Designing a minibinder against mitochondrial protein preY

The target is protein preY, mitochondrial, with this sequence: MVKGGGLMKQVVFNKSLLQYLACPLSKEPLRYCEKSQELVSDAIGVAYPIIDGIPCLKPMRGRIIDSSKAEPSSAK

The starting binder has this sequence: SNSSGVSLKMLFLVILSNVEGVLETEPETKEVRKAKKKVDSLMKEIKGKKDDELTKDIAKQILKLVDKFLPNDVIKEILIFILINS

Predicted starting complex, target first:
Amino acid sequence: MVKGGGLMKQVVFNKSLLQYLACPLSKEPLRYCEKSQELVSDAIGVAYPIIDGIPCLKPMRGRIIDSSKAEPSSAK
Amino acid sequence: SNSSGVSLKMLFLVILSNVEGVLETEPETKEVRKAKKKVDSLMKEIKGKKDDELTKDIAKQILKLVDKFLPNDVIKEILIFILINS
């Protein structure tokens, strides 16, 4: 049986769809993070999940990116 | 990757997801509650259909939502293009 670990959903987020998306809070463009499979709002430090190739842009579903909002812009 | 890798179904669902997210930031007026219900209904309808079953009526309903809650020329242009060329 090749169920479970080997099953991949066939719905992959297409980066060309970024042009149709903006952060619902900041209204700024979103960045696609392939590594985490999320759309990132760098303006407010929030990562939105992608479910079945569809971004979930509800603010309450957004993951607060650590304290990294202050980190990335100044640390390196 | 132009439109060749993007289905109409996925395009509609992505646009509606953005509208839904914006509506969650809006005050809970009667208009907003109605719009949230419409978005939810449209997403369910679209998920149950194949690309060739997506009608002009669906595109019109999405355009009305976008025009009111997510004014974005890029989104409006693609929806209008679909309505004209469907």

All structures and binding outcomes described here are computed predictions, not measurements.

What happens when the binder takes the change I78->M in helix 4? Predicted affinity is about the same. Isoleucine lies against the target's Y20, and methionine does too, so one hydrophobic side chain seems to stand in for the other. The starting binder remains the best design so far.

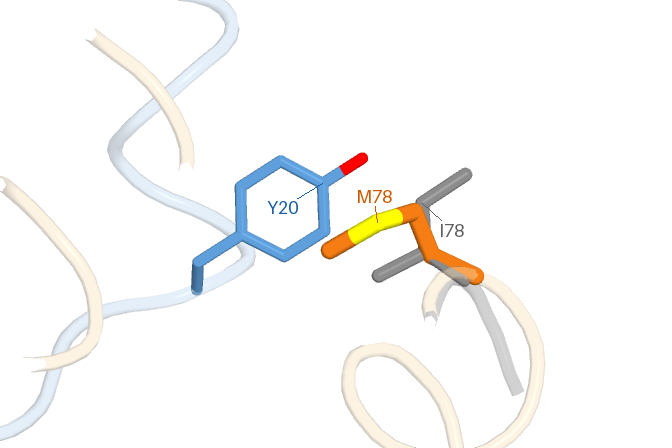
I78->M beside the target's Y20, with the old side chain gray, the new one orange and target residues blue. The close-ups each come from a single predicted structure, whose polar contacts are dashed; only those that persist from model to model count as bonds in the text.

How does the binder fare with E24->K in helix 1? The modelled interface deteriorates sharply, and the change is dropped. E24 rests against the target's K58 and P59, whereas the lysine mutant has no reliable placement on the target. A likely cause is repulsion between the new positive charge and that of K58.

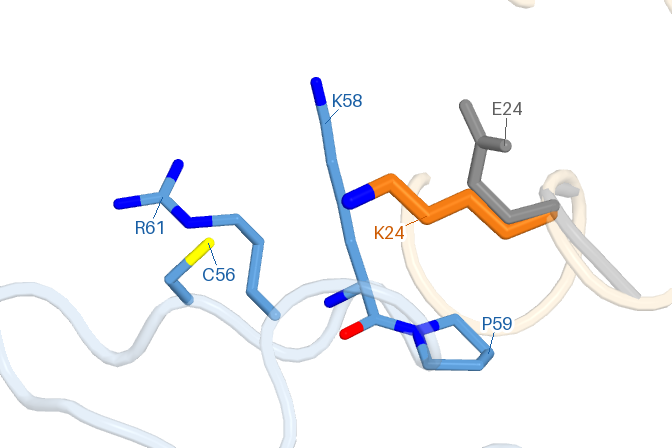
E24->K laid onto the earlier design's pose, near the target's C56, K58, P59 and R61.

What does S17->I do, in the same helix? Predicted affinity is lower, so serine stays. The binder's S17 forms a hydrogen bond to the backbone of the target's P55. The mutant's binding position is uncertain, but isoleucine has no hydroxyl to offer that backbone, and its branched bulk may fit poorly there.

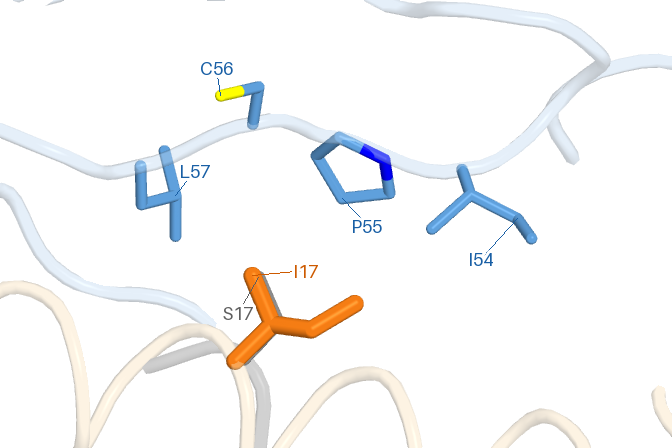
S17->I with the target's I54, P55, C56 and L57.

What about the next binder residue, with N18->L? The modelled interface deteriorates, and the mutant is set aside. N18 touches the target's L21 and L57 while hydrogen bonding to the backbone of A22. No dependable structure emerges for the leucine complex. Leucine is similar in size but has no polar group, which suggests that hydrophobic contact alone is not enough here.

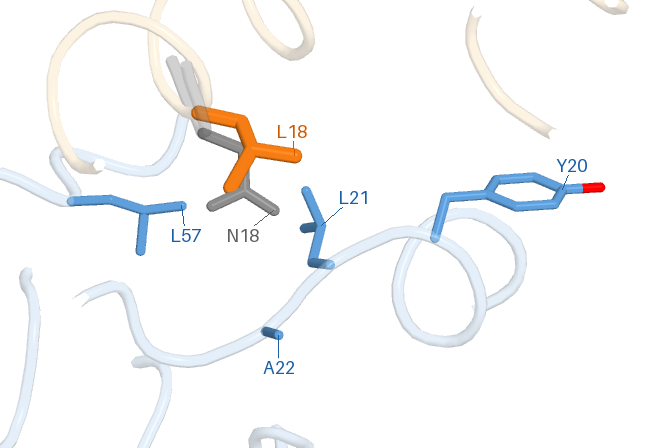
N18->L with the target's Y20, L21, A22 and L57.

How does E20->K in the binder's helix 1 turn out? Predicted affinity is much lower, and glutamate is retained. E20 lies along the target's K58 and forms a salt bridge with it, while the mutant cannot be placed with confidence. As at binder position 24, the probable trouble is a positive charge brought close to K58.

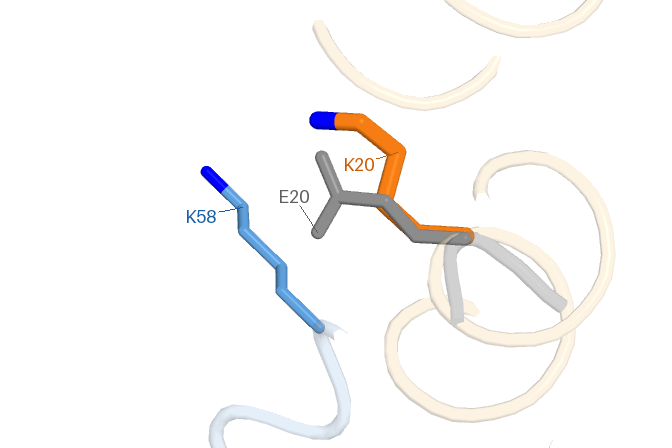
E20->K beside the target's K58.

What is the effect of L13->F, also in helix 1? This mutant has lower predicted affinity and is not kept. The binder's L13 makes hydrophobic contact with the target's I54, and with phenylalanine the arrangement of the complex becomes uncertain. Both side chains are nonpolar, so the larger, flat ring may simply be a poorer fit.

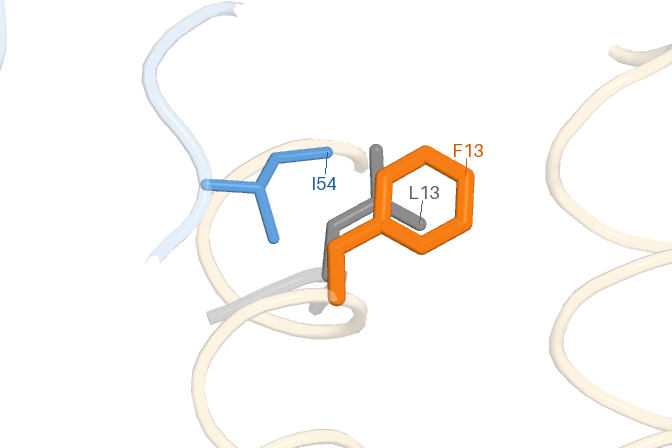
L13->F beside the target's I54.

What follows from I78->R in the binder's helix 4? The modelled interface improves, and this mutant becomes the best design so far. Arginine rests on the target's Y20 just as isoleucine and methionine do, so the contacts do not explain the gain. In general, arginine can lay its long chain against an aromatic ring while its charged tip stays in water, but that is only a possible reason here.

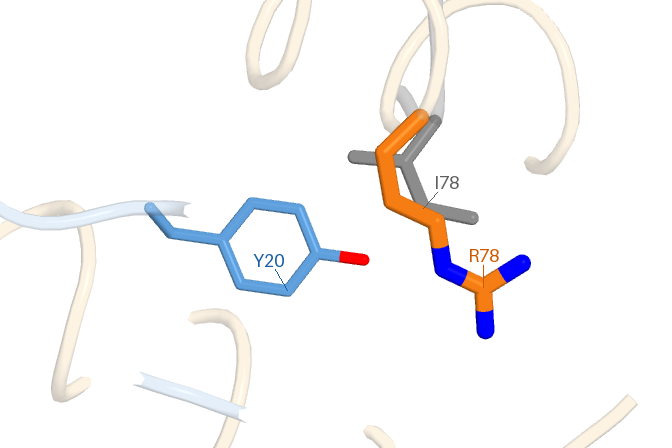
I78->R beside the target's Y20.

With R78 in place, how does G21->Y in helix 1 fare? Predicted affinity falls a long way, so glycine stays. The binder's G21 only grazes the target's P24, L57, K58 and P59, and the tyrosine mutant finds no convincing position. Such light contact need not mean spare room: glycine may be what lets the helix sit so close to these residues.

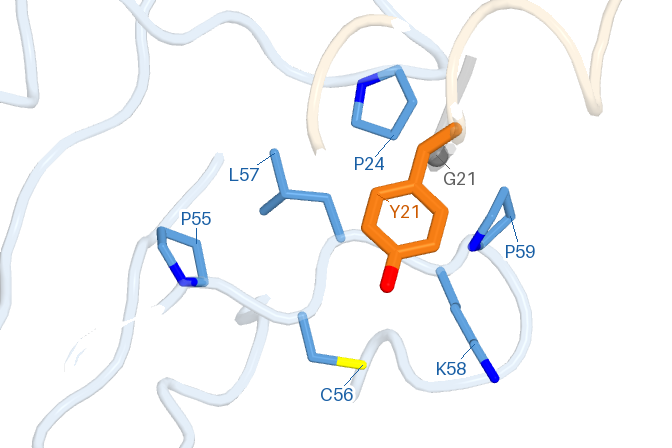
G21->Y with the target's P24, P55, C56, L57, K58 and P59.

What does V6->I do in the loop before the binder's helix 1? The modelled interface is about as good as before, and the change is not adopted. Valine touches the target's N14 and L17, while isoleucine touches S16 and L17. The extra carbon appears to trade one neighbor for another without benefit.

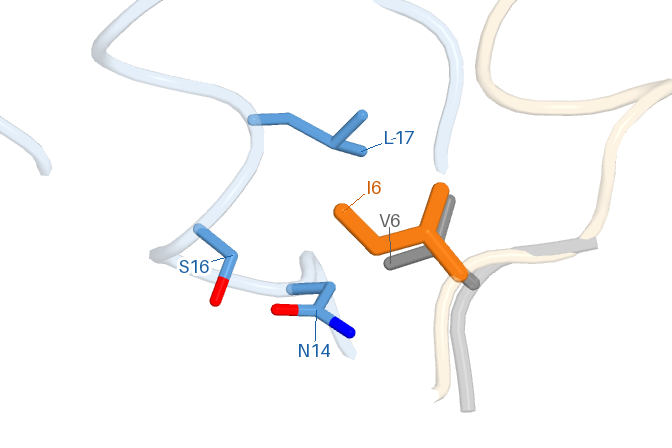
V6->I with the target's N14, S16 and L17.

How does the binder respond to E20->A? Predicted affinity hardly moves, and the best design so far keeps E20. Alanine gives up the salt bridge to the target's K58 and scarcely reaches that residue. The bridge therefore seems dispensable, and the large loss with E20->K is better explained by the added positive charge than by the missing negative one.

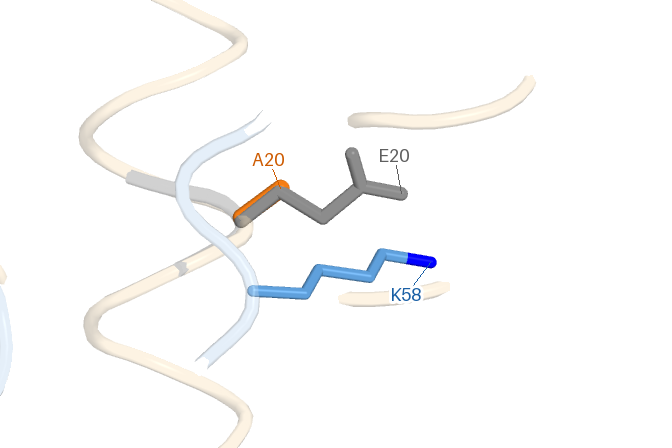
E20->A beside the target's K58.

What happens with V6->K in the binder's opening loop? There is no clear difference in predicted affinity, so valine stays. Lysine loses valine's contact with the target's L17 and only brushes N14. Meanwhile, the binder's M10 gains contact with the target's G53, and the binder's L11 with the target's L17. These may compensate, or position 6 may just contribute little.

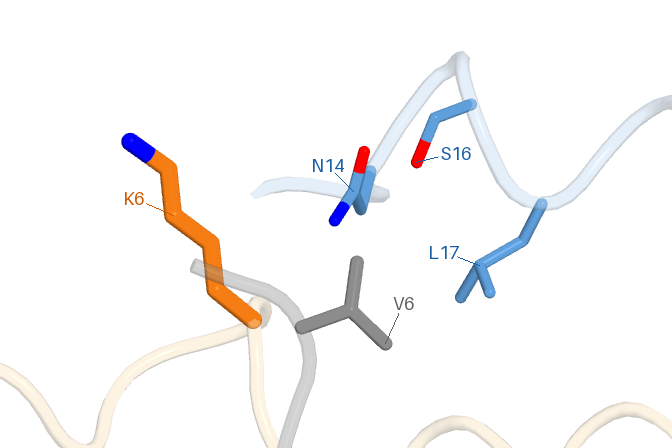
V6->K with the target's N14, S16 and L17.

What comes of G21->Q in helix 1? The modelled interface deteriorates badly, and the change is discarded. Glycine sits lightly against the target's P24, L57, K58 and P59, but glutamine leaves the binder without a trustworthy placement. Since a flexible polar side chain and an aromatic one both cost so much, lack of space is the simplest explanation.

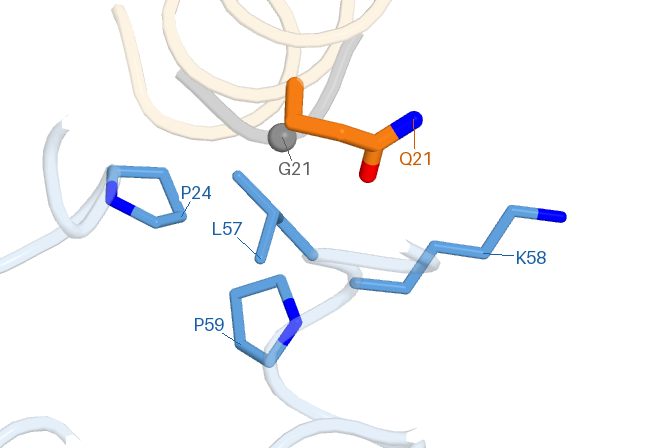
G21->Q with the target's P24, L57, K58 and P59.

How does N18->H work out for the binder? Predicted affinity is essentially unchanged, and asparagine remains. Histidine preserves the contacts with the target's L21 and L57 and the hydrogen bond to the backbone of A22. It also lies against A22 and bonds to the backbone of Y20, with no evident reward. Together with the leucine mutant, this suggests that the position needs a side chain able to hydrogen bond to the target's backbone.

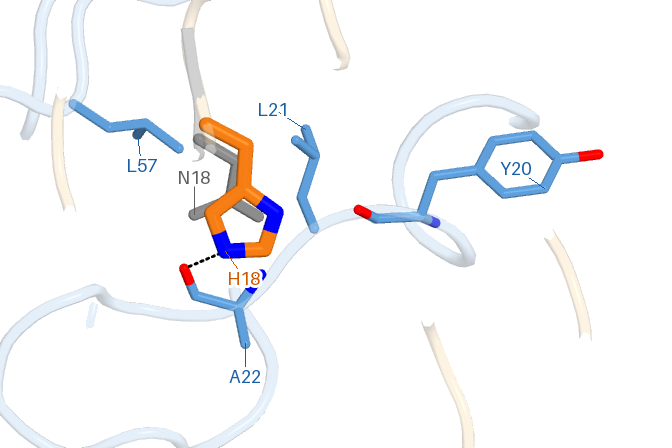
N18->H with the target's Y20, L21, A22 and L57.

What does E24->N do in the binder's helix 1? The modelled interface holds steady, and the change is not carried forward. Asparagine stays against the target's K58 but loses glutamate's contact with P59, while the binder's M10 picks up the target's G53. As at position 20, a neutral residue is tolerated where lysine is not, again pointing to repulsion.

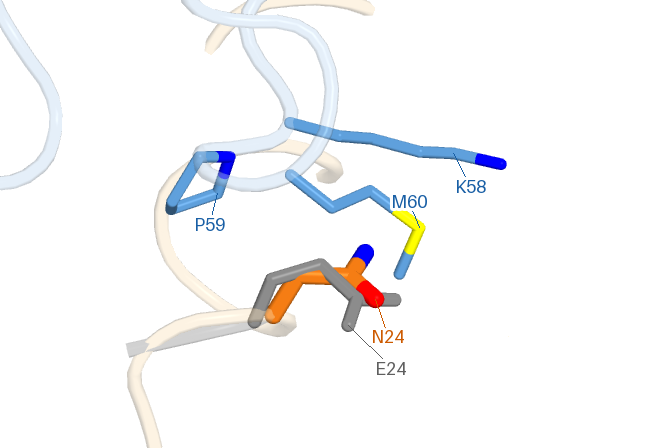
E24->N with the target's K58, P59 and M60.

What is the result of L79->T in the binder's helix 4? Predicted affinity is much higher, and this mutant, which also carries R78, is now the best design so far. Leucine has no consistent contact with the target, whereas threonine hydrogen bonds to the backbone of the target's Y20. In a nearby binder loop, P71 now rests on the target's A22 and K27, and N72 bonds to the backbone of K27. The binder's V74 loses its contact with Y20. The small polar side chain seems to let this part of the binder settle differently, so the gain may reflect the whole rearrangement as well as threonine's own bond.

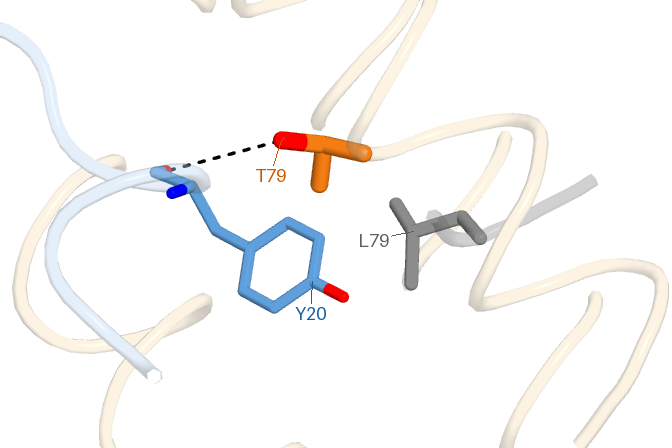
L79->T beside the target's Y20, with the old binder laid onto the new pose.

With R78 and T79 in place, how does I75->V in helix 4 fare? Predicted affinity stays roughly level, and isoleucine is kept. The binder's I75 now lies against the target's Y20, L21, A22 and P29. The shorter valine keeps these neighbors except for P29, and the binder's T79 gains close packing against Y20. Reaching P29 appears to be optional.

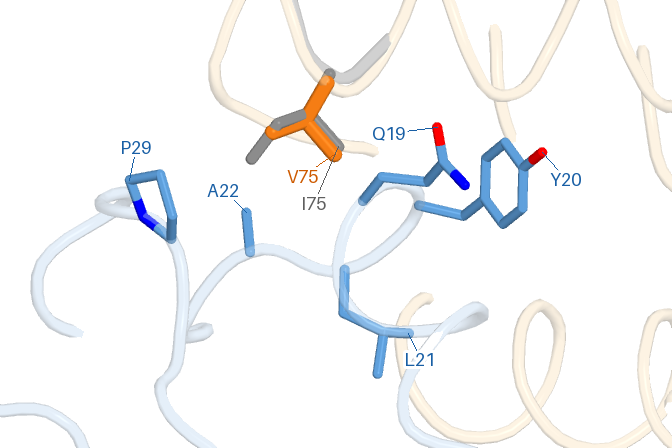
I75->V with the target's Q19, Y20, L21, A22 and P29.

What does V6->I do in the binder that carries both R78 and T79? The modelled interface shows no real change, so valine stays. Isoleucine again keeps the target's L17 and exchanges N14 for S16, and the binder's M10 gains contact with the target's G53. The position seems as tolerant as it was before T79.

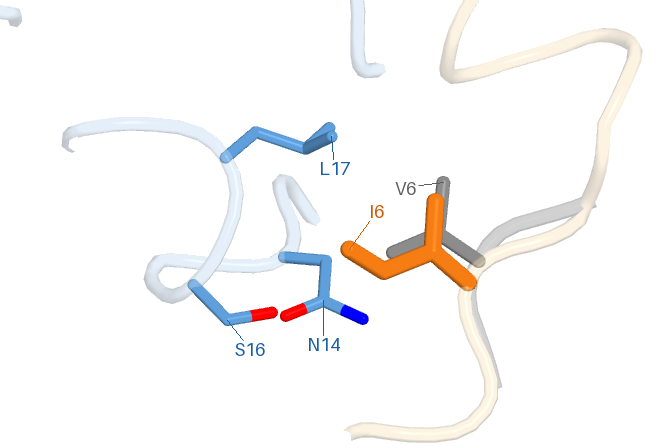
V6->I with the target's N14, S16 and L17.

The best design overall carries I78->R and L79->T. Its predicted affinity is far higher than the starting binder's, and its interface is modelled with confidence. Its sequence is: SNSSGVSLKMLFLVILSNVEGVLETEPETKEVRKAKKKVDSLMKEIKGKKDDELTKDIAKQILKLVDKFLPNDVIKERTIFILINS

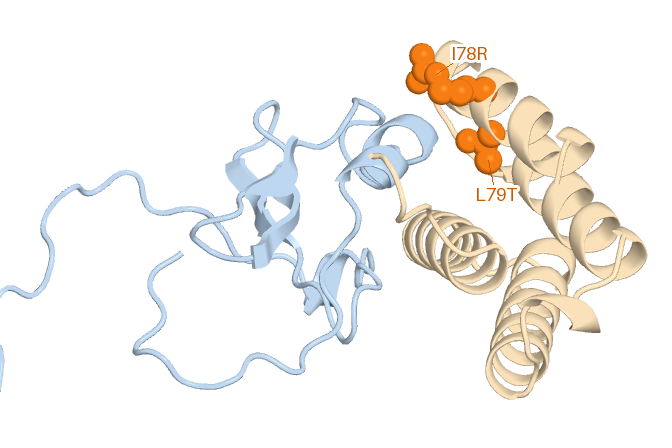
The whole final complex, with the target pale blue, the binder pale orange and the side chains that differ from the start as orange spheres.

What does this target want from a binder? The predictions favor a closely fitted helix 1 that combines hydrophobic contact with hydrogen bonds to the target's backbone. The binder's M10 and L13 cover the target's I54, with leucine preferred to phenylalanine at 13. The binder's L11, V14, V22 and T25 add contacts with the target's L17, Y20, L21, P24, P55 and P59, though these positions are untested. Position 17 favors serine, bonded to the backbone of P55, and position 18 favors asparagine or histidine, bonded to the backbone of A22. Position 21 favors glycine.

Around the target's Y20, the predictions favor threonine at binder position 79, bonded to the backbone, and arginine at 78, which in the final complex lies on Q19 and Y20 and bonds to the backbone of Q19. Isoleucine or valine serves at 75, and the binder's P71 and N72 extend the interface to the target's K27. Binder position 6 accepts valine, isoleucine or lysine, while 20 and 24 can each be acidic or neutral. What the predictions argue against is positive charge facing the target's K58, a bulky side chain at binder position 21, and purely hydrophobic replacements at 17 and 18.